Side-chain edits in a nanobody against a bacterial methyltransferase domain-containing protein

The surface covered by the nanobody consisted of helical stretches and neighboring loops, with hydrophobic patches lying beside charged side chains. The target was a bacterial methyltransferase domain-containing protein, possibly represented here by a single domain. Nothing was measured in the laboratory: all structures and effects on binding were computed.

Target sequence: MATLEFGEEGARQVERTYATPDVVAQRAQVLALLAPQAGERVLDIGSGPGYLAESIADAVGPTGAVHGLDPSEAMNALAKARCTSRPWVHIQ

Starting nanobody: QVQLVESGGGLVQAGGSLRLSCAASGSISDFFAMGWYRQAPGKQRELVAAIYRSDYTYYADSVKGRFTLSRDNAKNTVYLQMNSLKPEDTAVYYCNVRSFRDYWGQGTQVTVSS

Predicted structure:
């Protein structure tokens, strides 16, 4: 799959878009549907800047795991920074 | 809707102690994690300590052995006991409850003078 290729500043712009109210609300609905449980191991495909992975990580806690996959190296760098305090999060 | 009110920040000399409190209004029975973040000027907000619904408690390496997170469910309150404070602990400390939505306190300033 082709993805939008952009530098670090472009990645920061996408990150800001993910923090907008509509996207935040959509993420909350996804979390409610997924209903991740303590200790579960979850794969997050298309993890982008890591907002959903971070939330899933807190829901499953340190006894679980989250694996985030995204083809963009710039997105993965943001996701790694966002999730750095959660060693049970593994960004591709 | 959950509202978070922090207290206990202030100015303290290096080596001193502070206890932060975060009182939540409303029920927090559906939380994933409760804890504290901090942000120093010009730096990213970082997770300091969190207690998860599995009752596992996480501490950042920089605060392990000095900070203790505790919870009083009857009072809907989370506490952060901060001992052996260092100037690098100076930051605004934010209470956070993570559930389907994030809830954040207003922040409380902690300043540790050398």

Residues were numbered sequentially along each chain, not by an antibody scheme. Each mutant was made from, and compared with, the best design so far, called the incumbent.

1. Taken on its own, F32A appeared to disfavor predicted binding. The binder's Phe32, in CDR1, had rested against target Asp58 and Ala59, and with alanine the complex could not be modelled reliably. A methyl group was probably too small to cover this helical surface. The starting design was kept.

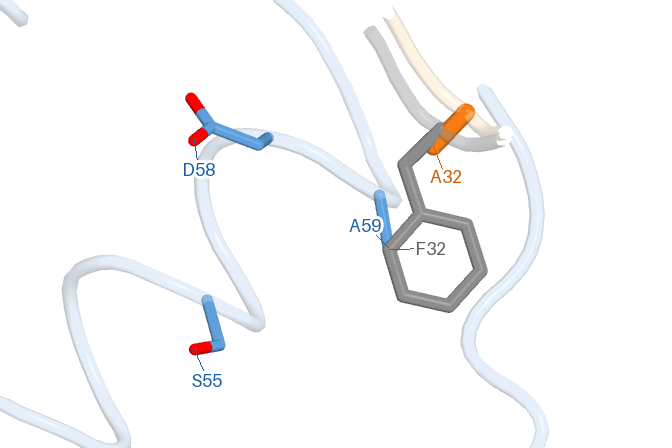
F32A laid onto the earlier pose near target Ser55, Asp58 and Ala59, with the old side chain gray, the new one orange and target residues blue. Throughout, dashed lines are the polar contacts of just the one model drawn; the text follows the consensus of the predictions, so the two can differ.

2. It seemed that R101Y left predicted affinity for the target higher. Arg101, in CDR3, had only grazed target Ala28, whereas tyrosine lay against Val24, Ala25 and Ala28. The binder's Phe100 also gained contact with Ala28. An aromatic ring plausibly suited this nonpolar helix face better than a charged group. The mutant became the incumbent.

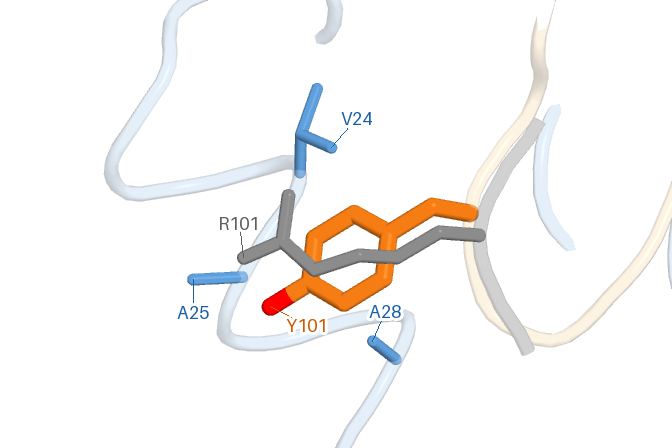
R101Y beside target Val24, Ala25 and Ala28.

3. For F32Y/F100V, the takeaway was that modelled binding improved. The binder's Tyr32 kept the phenylalanine's contacts with target Leu31, Asp58 and Ala59 and added Ser55. Val100, though smaller than phenylalanine, still met target Ala28, Leu31 and Ala32, while the binder's Tyr101 lost touch with Ala25. Neither edit was tested alone, so the gain could not be apportioned. Both were carried forward.

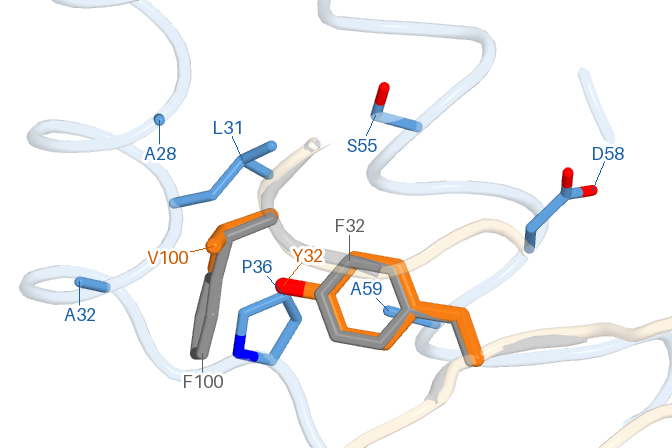
F32Y/F100V with target Ala28, Leu31, Ala32, Pro36, Ser55, Asp58 and Ala59.

4. Relative to the incumbent, Y52R greatly weakened the predicted association. Tyr52, in CDR2, had fitted against target Asp58, Pro62 and Trp88, and the arginine mutant yielded no dependable binding arrangement. Despite the acidic residue nearby, a flexible cation was apparently a poor substitute for a ring next to proline and tryptophan. The edit was discarded.

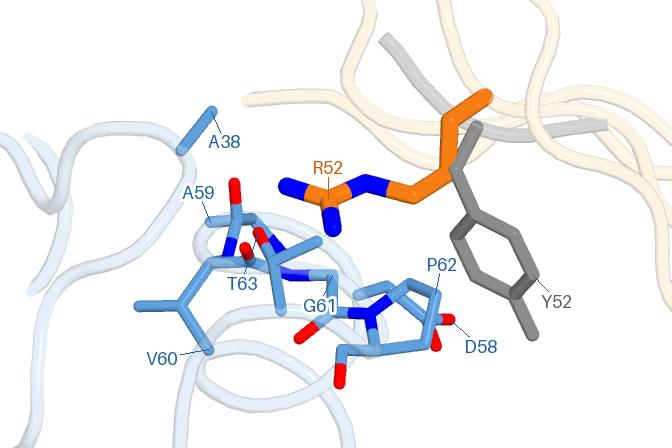
Y52R laid onto the earlier pose, with target Ala38 and Asp58 through Thr63.

5. Next to the incumbent, the R98N mutant was predicted to bind worse. Arg98, in CDR3, had formed salt bridges with target Glu54 and Asp58 and a hydrogen bond with Ser55. Asparagine offered only a hydrogen bond to Asp58. Losing the charge pairing probably outweighed any relief from repulsion by target Arg86. Arg98 stayed.

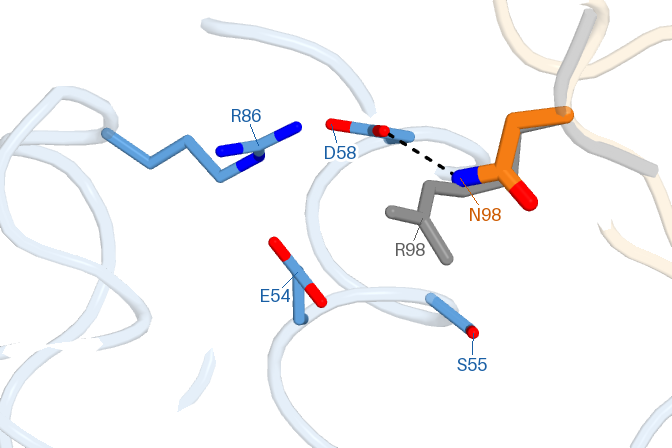
R98N among target Glu54, Ser55, Asp58 and Arg86.

6. Put simply, Y32I made the modelled binder hold the target far less tightly. Tyrosine had spanned target Leu31, Ser55, Asp58 and Ala59, but with isoleucine no placement of the binder could be trusted. Together with the alanine result, this suggested that the site needed a broad, flat ring and that hydrophobicity alone was insufficient. Tyr32 was retained.

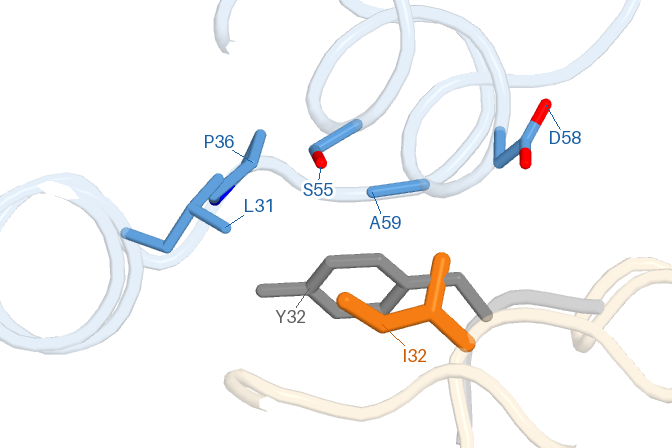
Y32I with target Leu31, Pro36, Ser55, Asp58 and Ala59.

7. Taken together, the edits in Y32Q/R53Y appeared to disfavor predicted binding strongly. They removed both the ring at binder position 32 and CDR2's Arg53, which had hydrogen-bonded to the backbone of target Pro36 and Ala59. The mutant's orientation on the target was uncertain, so its contacts could not be read. Either loss could have been responsible, and neither edit was kept.

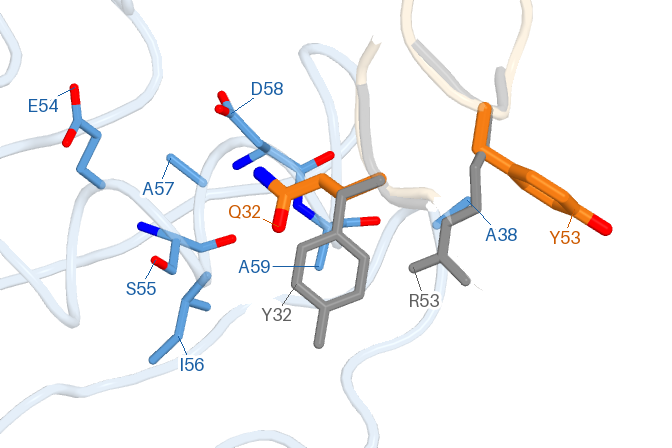
Y32Q/R53Y laid onto the earlier pose, with target Ala38 and Glu54 through Ala59.

8. It seemed that Y56F left computed affinity about where it was. Tyr56, in CDR2, had leaned on target Pro62, and phenylalanine did the same while also touching Thr63. Neither the hydroxyl nor the added contact appeared to matter much. The incumbent stood.

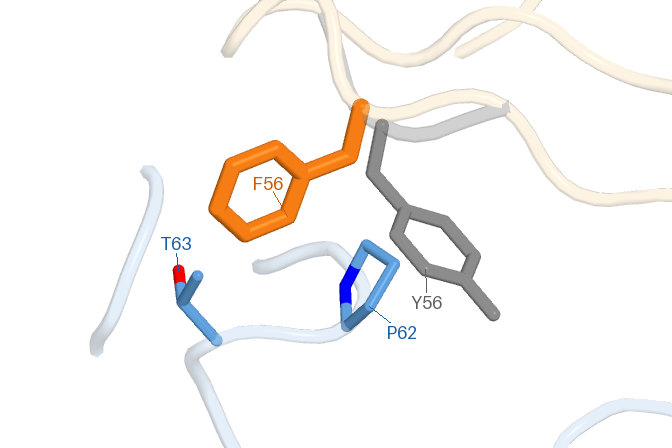
Y56F beside target Pro62 and Thr63.

9. The takeaway for Y52F was that predicted binding held roughly steady. Phenylalanine reproduced the tyrosine's contacts with target Asp58, Pro62 and Trp88. Given the arginine result, the six-membered ring was probably the useful feature and the hydroxyl dispensable. Tyr52 remained in place.

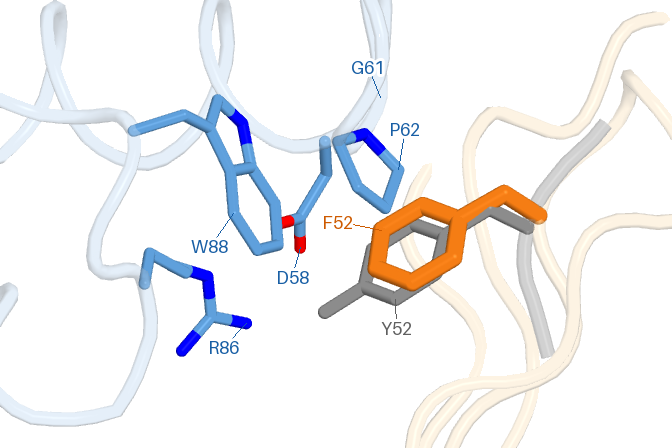
Y52F with target Asp58, Gly61, Pro62, Arg86 and Trp88.

10. Relative to the incumbent, R53F weakened the modelled association. Phenylalanine could not replace arginine's hydrogen bonds to the backbone of target Pro36 and Ala59, and it found no lasting contact of its own. The binder's Tyr32 also lost target Leu31 and Ser55, and its Ala33 lost Asp58, suggesting that Arg53 helped to seat CDR1. The edit was dropped.

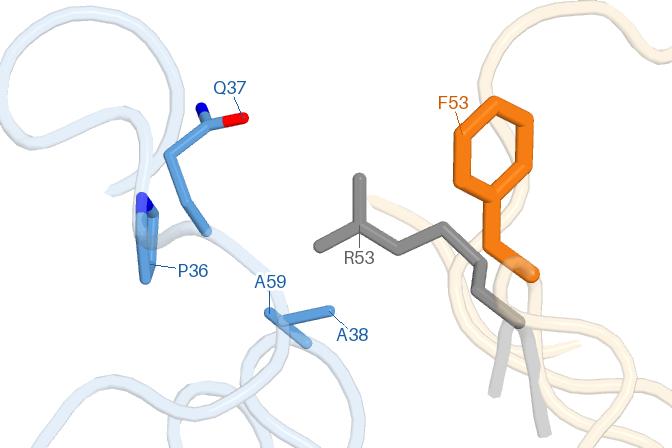
R53F near target Pro36, Gln37, Ala38 and Ala59.

11. Next to the incumbent, the Y32W mutant was predicted to bind about equally well. Tryptophan kept target Leu31 and Ala59 but gave up Ser55 and Asp58, and the binder's Arg53 no longer rested against Ala59. The larger ring may have offset these losses, consistent with a general preference for aromatics here. Tyrosine was kept.

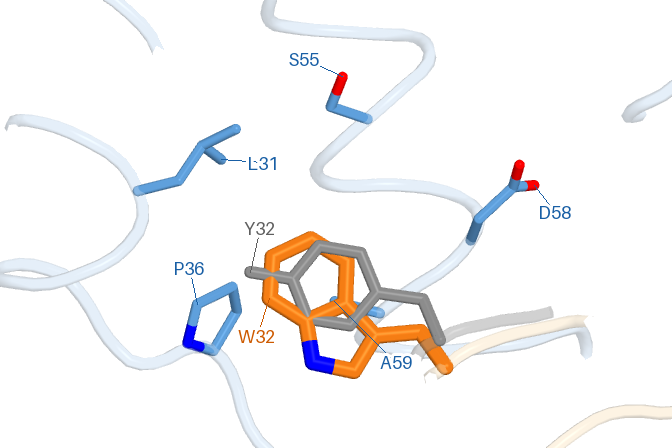
Y32W with target Leu31, Pro36, Ser55, Asp58 and Ala59.

12. In short, A33S made the binder stick more tightly in the prediction. Ala33, in CDR1, had simply touched target Asp58, whereas serine kept that contact and added a hydrogen bond. A small hydroxyl donor probably complemented the aspartate while demanding little extra room. The mutant became the incumbent.

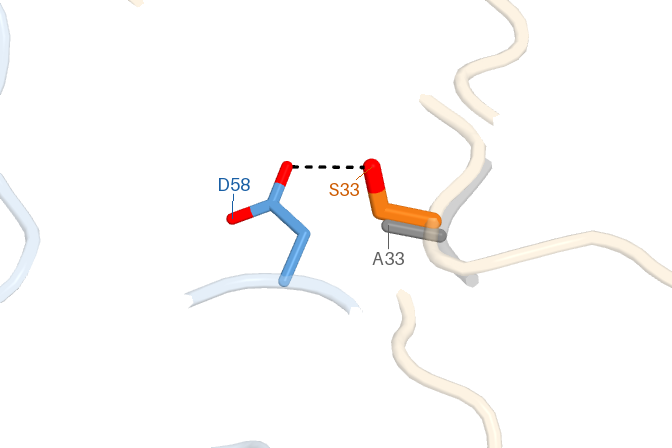
A33S beside target Asp58.

13. On its own, M34E appeared to be neutral for predicted binding. Neither methionine nor glutamate at this CDR1 position engaged the target consistently. Because this side chain usually points into a nanobody's core, the result did not establish that a charge would be harmless to folding. Met34 was retained.

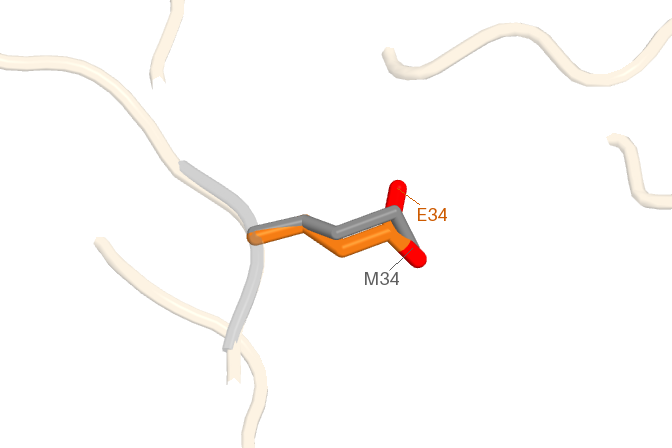
M34E, with no target residue close enough to be drawn.

14. It seemed that D30N left modelled affinity essentially unchanged. Both aspartate and asparagine at this CDR1 position lacked persistent contact with the target, which probably explained why removing the charge mattered so little. The edit was not adopted.

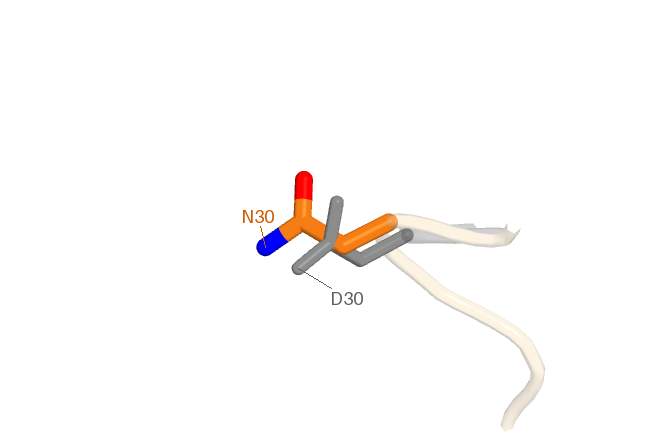
D30N, with no target residue within drawing range.

15. For Y56G, the takeaway was that computed binding stayed about level. Glycine only brushed target Pro62, where tyrosine had lain against it, while the binder's Tyr52 gained contact with Gly61. As with the phenylalanine mutant, position 56 appeared undemanding. The incumbent was unchanged.

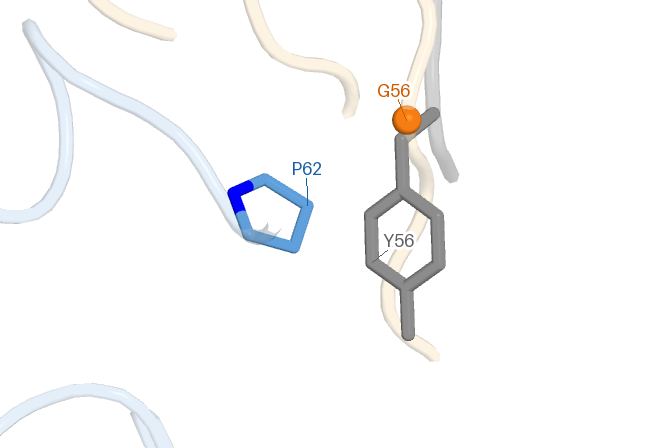
Y56G beside target Pro62.

16. Relative to the incumbent, F31I/Y56G strengthened the predicted association. Binder position 31, in CDR1, had no stable target contact as either phenylalanine or isoleucine, and Gly56 again only skimmed target Pro62. Since Y56G alone had been neutral, the gain pointed to F31I or to the combination, although the contacts did not explain it. Both edits were carried forward.

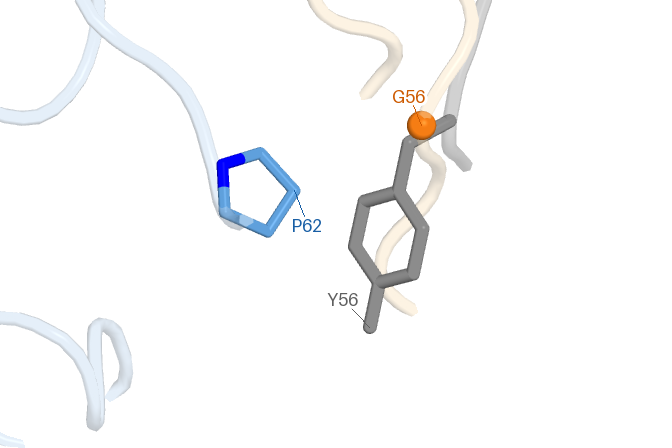
The Y56G edit of this mutant beside target Pro62.

17. Next to the incumbent, the S33E/Y52W mutant was predicted to bind far worse. Ser33 had hydrogen-bonded to target Asp58, and Tyr52 had nestled against Asp58, Gly61, Pro62 and Trp88. No credible bound structure emerged after the edits. Glutamate may have repelled Asp58 and tryptophan may have crowded the loop, but the effects could not be separated. Both were discarded.

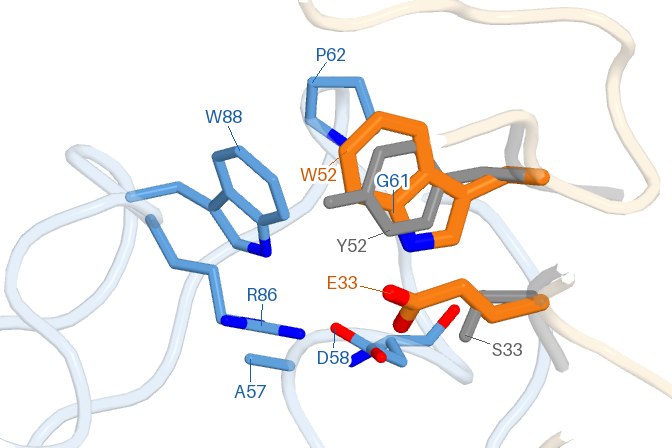
S33E/Y52W laid onto the earlier pose, with target Ala57, Asp58, Gly61, Pro62, Arg86 and Trp88.

The best design overall was mutant 16, carrying F31I/F32Y/A33S/Y56G/F100V/R101Y. It was predicted to bind far better than the starting nanobody, and its interface was modelled with confidence.

Final nanobody: QVQLVESGGGLVQAGGSLRLSCAASGSISDIYSMGWYRQAPGKQRELVAAIYRSDGTYYADSVKGRFTLSRDNAKNTVYLQMNSLKPEDTAVYYCNVRSVYDYWGQGTQVTVSS

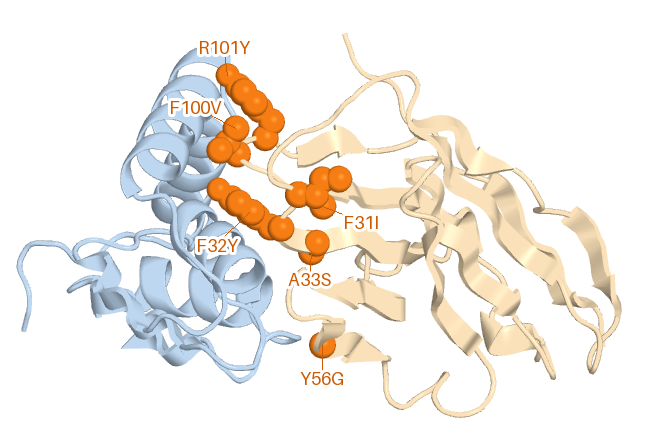
The whole final complex, with the target pale blue, the binder pale orange and side chains that differ from the start as orange spheres.

The predictions favored a binder organized around target Asp58. Arginine at binder position 98 paired with Asp58 and Glu54, serine at 33 added a hydrogen bond to Asp58, and arginine at 53 bonded to the backbone of target Pro36 and Ala59. Two aromatic positions flanked these: tyrosine or tryptophan at 32, against target Leu31 and Ala59, and tyrosine or phenylalanine at 52, against Pro62 and Trp88. Valine at 100 and tyrosine at 101 covered the target's nonpolar helix face from Val24 to Ala32. Framework Tyr37 bonded to target Arg86, and binder Leu47 and Tyr58 touched Ser85, but these were never varied. Binder positions 30, 34 and 56 tolerated the edits tried.

The predictions argued against alanine or isoleucine at binder position 32, arginine at 52, and giving up the arginines at 53 or 98. Glutamine at 32, tyrosine at 53, glutamate at 33 and tryptophan at 52 also warranted caution, although each was disfavored only as part of a pair.